# Side-chain choices in a minibinder against a PTS EIIA domain

The starting design was a helical minibinder of 93 residues that the model could not place reliably on its target, a PTS EIIA type-1 domain-containing protein from Bacillota.

Target sequence: MKLMSVVDGKKKYLEEVNDEAFSQKMMGDGIAVVPSVGKVYAPASGRVSMLFPTYHAIGLILTDGVEVLIHIGIDTVEMDGEGFKSYVHVGDVVEEGTLLIEFDVEKIKNAGYETDVMVIITQLSQYSLIHKTEADELTIQDVILDIQ

Starting design: GLTSKEELVKLMRELYEKLMNGEEVDPEEYFKENEDKLENLHKMLPEERKKFFKVFGDFFKEIGKMPNLTYEEYIEQPENNEEVFMIILEHFL

Predicted structure:
């Protein structure tokens, strides 16, 4: 299964994220994107399985059963939802490219947080291989992960 | 200062080291004795806080029985620590 980027921006390896919960893969493996635009889109078709009340994180179960966590920024739960807007609810069926969350990149930076968007597969032991994009610059039309 | 998340990661590493060094530590009590370092615990409902102590305590009790694995080898596999993963996700991230 191929996952598209969830935001336009610059690739960052998950290991380089300044947060041990992510960089040590405690939440699973994946990739990060430093966003150029504050719009998060579905990387593949699926269903919203989880949505934080603060809208800084969203979980999807994709049509083949792959579970994905999308986490916007570092420590951004502490913003209490300021600067985040959801276009979806838990249980919604979404298609690849559906707008999920809009966030204010400048507000996050001005609050003193990093804006990295983490895209994480949370059940890696069920899959035999993750292939990560080698591209440095990403749009939401670029494949970022290939999962077998 | 450290954030609650950074304090949690630090406490987990320290507990792992104590267990591997053969110290007689009750993991559940370890987290209870250090709860003041974890500001986010004070925001939890009472039942959520009890679940935190039980889940993290039980997880480290199992680690203590498996001295051949590194801390990193355990923490890299969320499906092996699913309840720990969900608590971290819901309350610290």
């Amino acid at each position: 299964m191929k996952l598209m980027s969830v935001v336009d921006g610059k690739k960052k390896y998950l290991e380089e994220v300044n947060d041990e919960a992510f960089s040590q893969k405690m939440m699973g493996d994946g990739i990060a994107v430093v966003p150029s635009v504050g719009k998060v889109y579905a990387p593949a078709s699926g269903r919203v399985s989880m949505l934080f009340p603060t809208y800084h994180a969203i979980g999807l179960i994709l049509t083949d059963g792959v579970e994905v966590l999308i986490h916007i920024g570092i420590d951004t739960v502490e913003m209490d939802g300021e600067g985040f807007k959801s276009y979806v609810h838990v249980g919604d069926v979404v298609e690849e490219g559906t707008l999920l969350i809009e966030f204010d990149v400048e507000k996050i930076k001005n609050a003193g947080y990093e804006t990295d968007v983490m895209v994480i597969i949370t059940q890696l032991s069920q899959y035999s291989l993750i292939h990560k994009t080698e591209a440095d610059e990403l749009t939401i039309q670029d494949v970022i992960l290939d999962i077998q | 200062g450290l954030t609650s998340k950074e304090e949690l990661v630090k406490l987990m590493r320290e507990l792992y080291e104590k267990l591997m060094n053969g110290e007689e530590v009750d993991p559940e009590e370890y987290f209870k004795e250090n709860e003041d370092k974890l500001e986010n615990l004070h925001k939890m409902l009472p039942e959520e806080r009890k679940k935190f102590f039980k889940v993290f305590g039980d997880f480290f009790k199992e680690i203590g029985k498996m001295p051949n694995l590194t801390y990193e080898e355990y923490i890299e596999q969320p499906e092996n620590n699913e309840e720990v993963f969900m608590i971290i996700l819901e309350h610290f991230l």

All structures and binding effects described here were computed, not measured. Each step mutated the template, meaning the best binder up to that point.

## 1. p.Arg13Ala

The mutation p.Arg13Ala, in binder helix 1, was disfavored by the calculation. It cut a long, positive side chain down to a methyl group, but neither version docked convincingly, so contacts could not explain the result. The starting design remained the template.

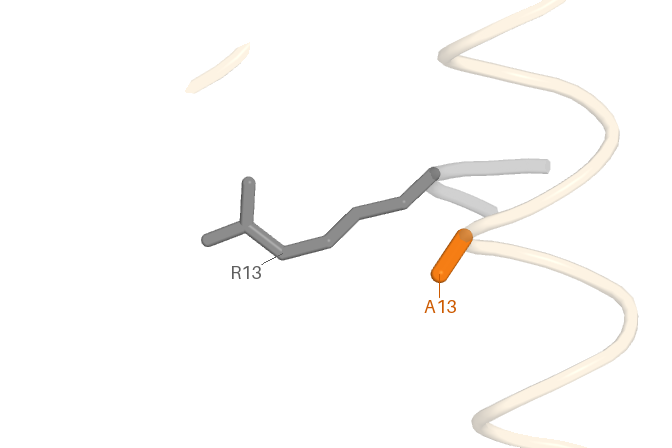
Close-up of p.Arg13Ala with the old binder laid onto the new pose, the old side chain gray and the new one orange; target residues, blue when drawn, were too distant to appear. In every panel, a dashed line is a polar contact in that particular model; only those that persist from model to model count as bonds in the text.

## 2. p.Arg13Tyr, p.Ile75Val and p.Glu79Asn

With p.Arg13Tyr in helix 1 and p.Ile75Val and p.Glu79Asn in helix 5, predicted affinity fell. The binder's placement was still uncertain, and no single mutation could be blamed. All three were dropped.

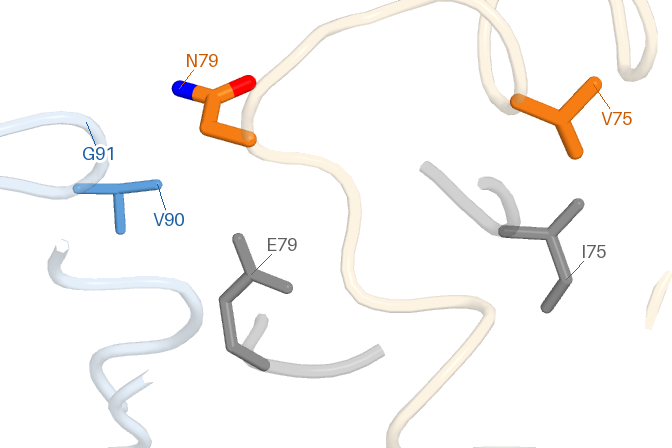
The p.Glu79Asn and p.Ile75Val sites with target Val90 and Gly91, the old binder laid onto the new pose.

## 3. p.Glu79Gln and p.Phe85Lys

Together, p.Glu79Gln in helix 5 and p.Phe85Lys in helix 6 were predicted to improve binding greatly. The binder now took up a well-defined position. Its Gln79 hydrogen-bonded to the backbone of target Lys25 and rested against Gly28, while its Lys85 lay along target Met27 and hydrogen-bonded to the backbone of Thr122.

Both new side chains can donate hydrogen bonds, which glutamate and phenylalanine normally cannot, and this probably suited the exposed backbone of the target's loops. Their separate contributions were unknown, and both entered the template.

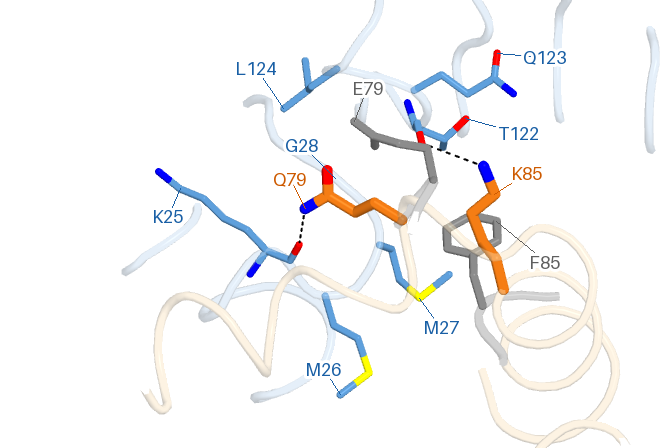
The p.Glu79Gln and p.Phe85Lys sites with target Lys25 to Gly28 and Thr122 to Leu124.

## 4. p.Leu89Ser

In helix 6, p.Leu89Ser made the design less likely to bind, by the model. Leucine had nestled against target Met27 and Leu69, whereas serine touched Phe52 instead. Binder Leu93 also lost its backbone hydrogen bond to target His56. Although new contacts formed elsewhere, a small polar residue seemed a poor cover for this hydrophobic patch, and Leu89 stayed.

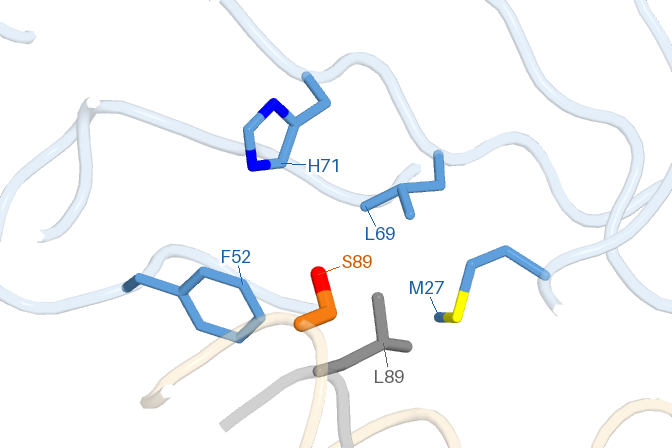
The p.Leu89Ser site with target Met27, Phe52, Leu69 and His71.

## 5. p.Met12Trp and p.Gln79Ile

Pairing p.Met12Trp in helix 1 with p.Gln79Ile in helix 5 was predicted to be very damaging. Binder Met12 had grazed target Met26, but tryptophan found no lasting partner. Binder Ile79 leaned on Met26 and gave up the hydrogen bond to the target's Lys25 backbone, while binder Tyr71 lost its bond to target Gln24. Losing these polar anchors may have mattered, though the bulky tryptophan could also have been responsible. The template was unchanged.

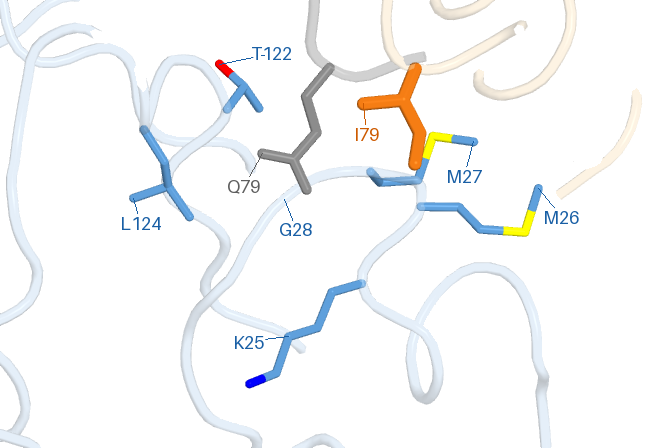
The p.Gln79Ile site with target Lys25 to Gly28, Thr122 and Leu124.

## 6. p.Lys50Glu

The charge reversal p.Lys50Glu, in helix 4, was favored by the calculation and carried forward. Neither residue made a persistent contact with the target, so the interface offered no direct explanation.

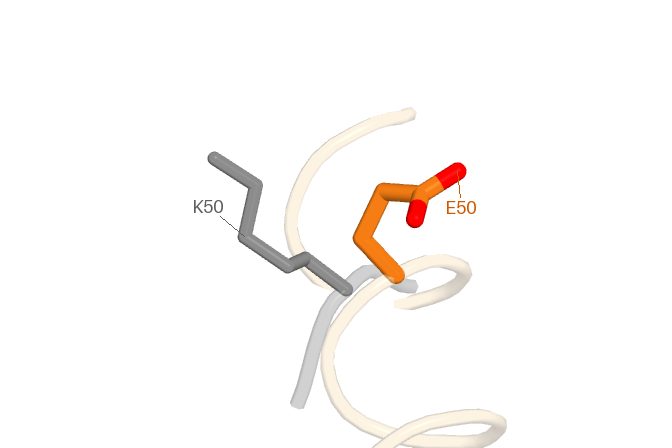
The p.Lys50Glu site, with no target residue near enough to draw.

## 7. p.Val9Ile, p.Arg13Leu and p.Tyr71His

When p.Val9Ile and p.Arg13Leu in helix 1 were combined with p.Tyr71His in helix 5, predicted affinity fell sharply. In the template, Val9 had pressed against target Glu20, Arg13 had brushed the same residue, and Tyr71 had hydrogen-bonded to target Gln24. The variant no longer docked reliably, so the loss could not be traced to any one of them. It was set aside.

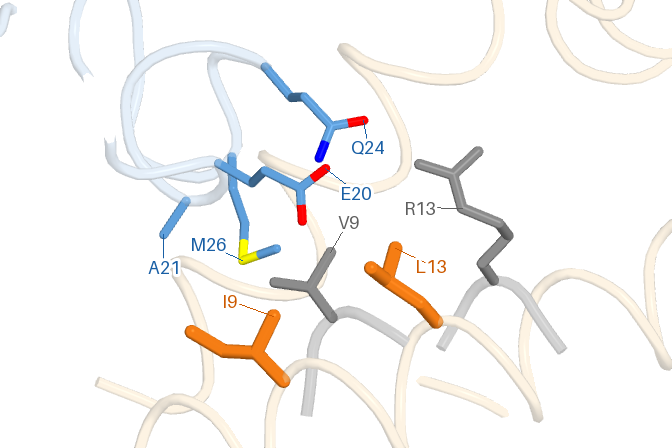
The p.Val9Ile and p.Arg13Leu sites with target Glu20, Ala21, Gln24 and Met26, the variant laid onto the earlier pose.

## 8. p.Glu14Ile, p.His42Tyr and p.Pro78Val

The combination of p.Glu14Ile, p.His42Tyr and p.Pro78Val, in helices 1, 3 and 5 respectively, was predicted to be advantageous. Only position 78 steadily touched the target, meeting Met26 both before and after. Elsewhere, binder Val9 gained contact with Met26 as Ile75 lost it, binder Leu89 replaced Met86 against target Met50, and binder Glu82 no longer sat close to the like-charged target Glu67.

Replacing a proline in a helix may have let the interface settle differently, but that mutation was not tried alone. All three joined the template.

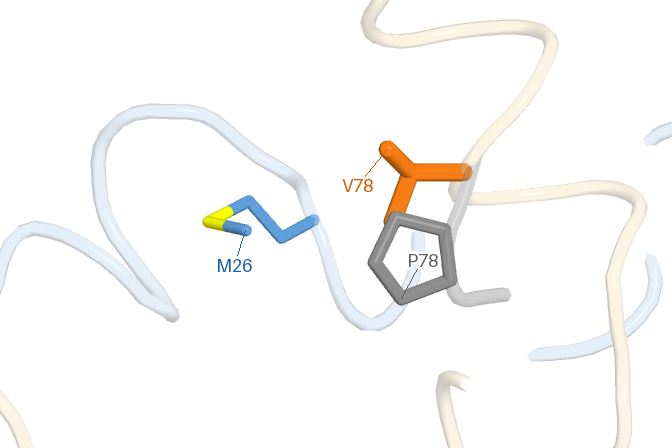
The p.Pro78Val site with target Met26.

## 9. p.Val78Trp

At the same helix 5 position, p.Val78Trp was predicted to impair binding. Tryptophan still reached target Met26, but binder Val9 no longer did. The large ring may have disturbed the way several side chains shared that methionine. Valine was kept.

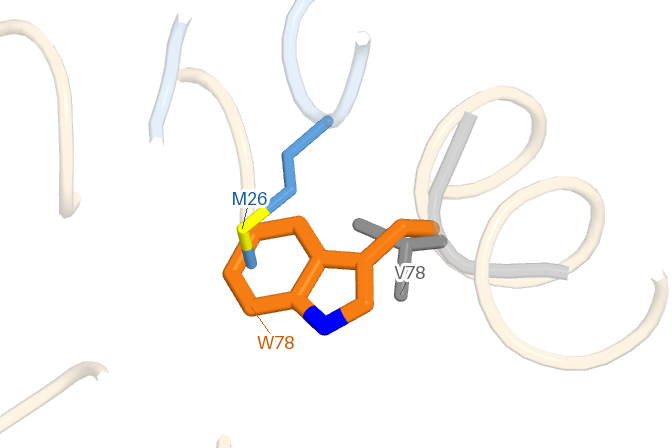
The p.Val78Trp site with target Met26.

## 10. p.Lys5His

After p.Lys5His in helix 1, the model rated binding less likely. Lysine had formed salt bridges with target Asp19 and Asp75, and histidine replaced them with hydrogen bonds. Being shorter and mostly neutral, it probably complemented this acidic pair less well, and the template retained Lys5.

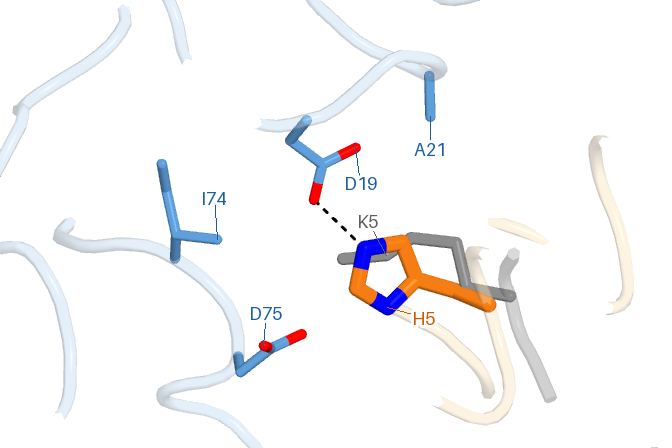
The p.Lys5His site with target Asp19, Ala21, Ile74 and Asp75.

## 11. p.Ile88Leu

The helix 6 mutation p.Ile88Leu was predicted to be tolerated, with essentially no change. Both isomers lay against target Met27, suggesting that the position of the branch mattered little here. With no clear gain, Ile88 stayed.

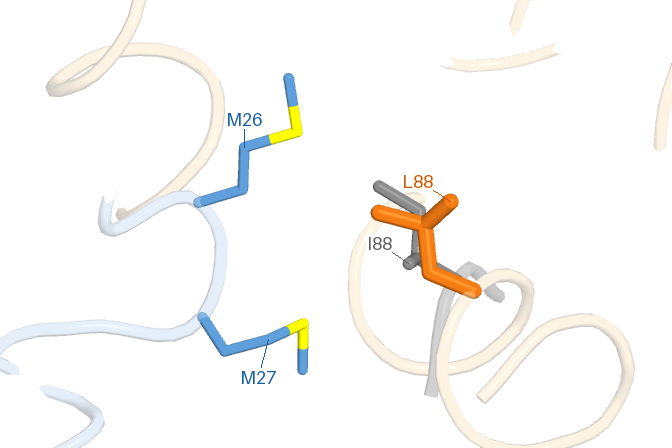
The p.Ile88Leu site with target Met26 and Met27.

## 12. p.Val9Lys

In helix 1, p.Val9Lys was strongly disfavored by the calculation. Lysine kept valine's contact with target Glu20 and added a salt bridge to Asp19, but lost touch with Met26. Binder Glu82 again approached target Glu67, and binder Leu93 lost its backbone bond to target His56. The new ion pair apparently could not make up for the poorer overall fit, so Val9 was retained.

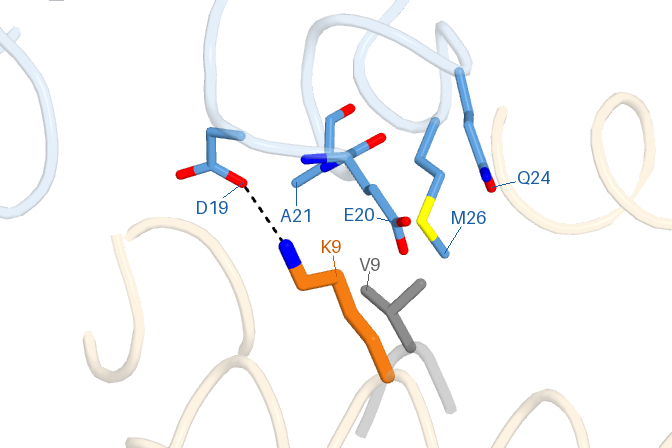
The p.Val9Lys site with target Asp19, Glu20, Ala21, Gln24 and Met26.

## 13. p.Ile75Asp

With p.Ile75Asp in helix 5, predicted affinity fell steeply. Isoleucine had only skimmed target Gln24, Lys25 and Met26, and aspartate kept just a faint contact with Gln24. Binder Tyr71 stopped resting against Gln24, and binder Leu93 lost its backbone bond to target His56.

Such light contacts hardly explained so large an effect. A charge beside the hydrophobic Met26 may have been costly, and aspartate is also a poor helix former. The mutation was rejected.

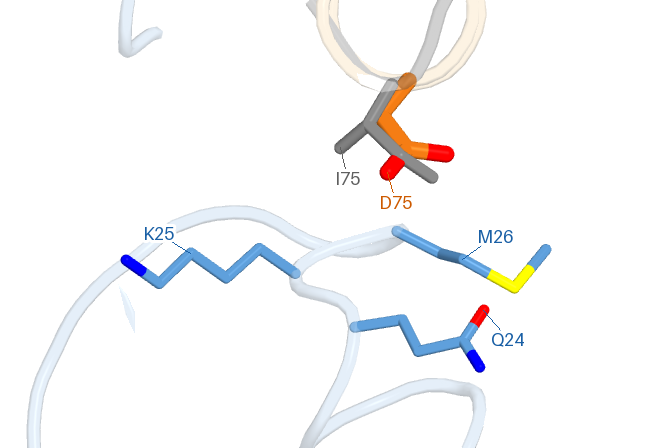
The p.Ile75Asp site with target Gln24, Lys25 and Met26.

## 14. p.His91Tyr

The mutation p.His91Tyr, in helix 6, was neutral in the calculation. That fitted a position where neither ring consistently engaged the target, and the template kept His91.

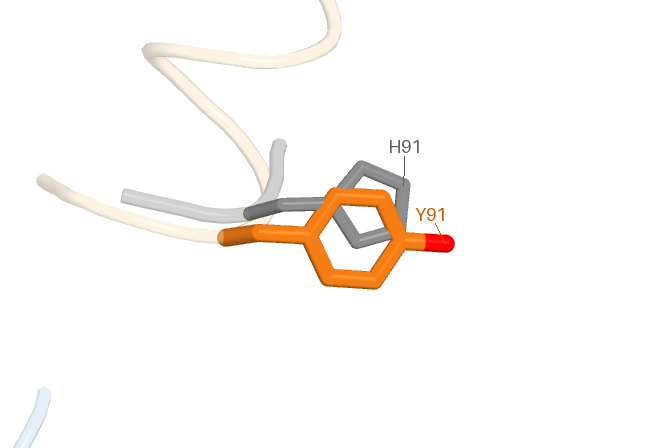
The p.His91Tyr site, with no target residue within drawing distance.

## 15. p.Tyr71His, p.Val78Met and p.Gln79Lys

Three helix 5 mutations, p.Tyr71His, p.Val78Met and p.Gln79Lys, were together predicted to impair binding severely. Binder His71 lost tyrosine's hold on target Gln24, while Met78 stayed against target Met26. Binder Lys79 also touched Met26, and hydrogen-bonded to the target backbone at Gln24 instead of Lys25.

The whole binder shifted, and its Val9 and Met12 came away from Met26. Changes in one helix thus seemed to loosen another, though no single culprit could be identified. None was kept.

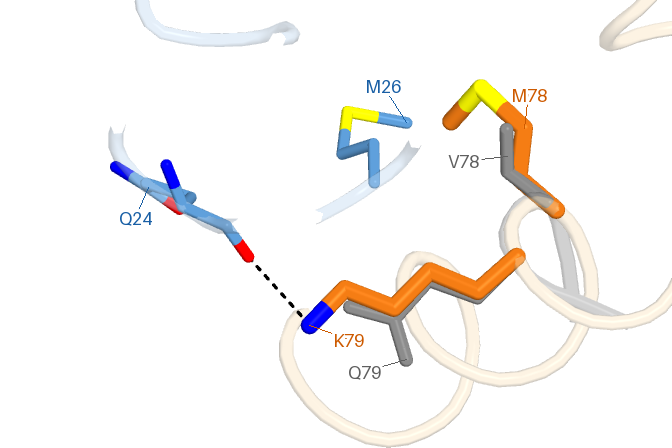
The p.Gln79Lys and p.Val78Met sites with target Gln24 and Met26, the old binder laid onto the new pose.

## The best design and what the target wants

The template from step 8 ranked best, with predicted binding far better than the start's. It carried p.Glu14Ile, p.His42Tyr, p.Lys50Glu, p.Pro78Val, p.Glu79Gln and p.Phe85Lys.

Final design: GLTSKEELVKLMRILYEKLMNGEEVDPEEYFKENEDKLENLYKMLPEEREKFFKVFGDFFKEIGKMPNLTYEEYIEQVQNNEEVKMIILEHFL

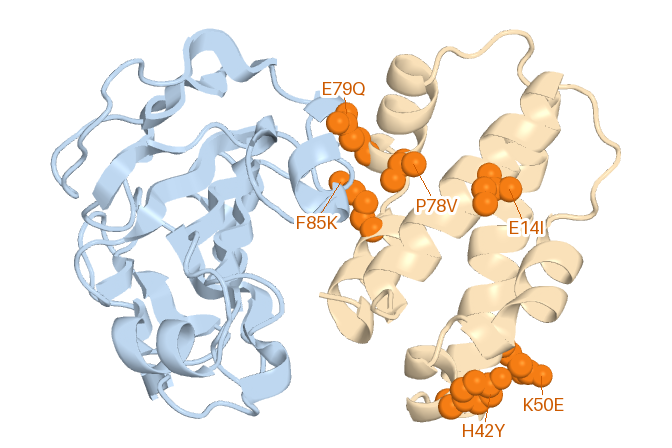
The final complex, with the target pale blue, the binder pale orange and the side chains that differ from the start as orange spheres.

The confidently modelled interface centred on target Met26 and Met27. Binder Val9, Met12 and Val78 gathered around Met26, while Lys85, Ile88 and Leu93 met Met27. Binder Leu89 covered target Met50, Phe52 and Leu69. Leu93 also touched target Ala21 and Phe22 and made backbone hydrogen bonds to His56 and His71.

The predictions favored medium-sized aliphatic side chains in and beside this core: valine at binder positions 9 and 78, isoleucine at 75, isoleucine or leucine at 88, and leucine at 89. Around it, they favored a positive Lys5 facing target Asp19 and Asp75, and the donor pair Gln79 and Lys85 facing loop backbone. Binder Tyr71 held target Gln24, although it was never mutated alone. The predictions argued against lysine at 9, aspartate at 75, tryptophan at 78, serine at 89 and histidine at 5, even where the substitution brought a new contact.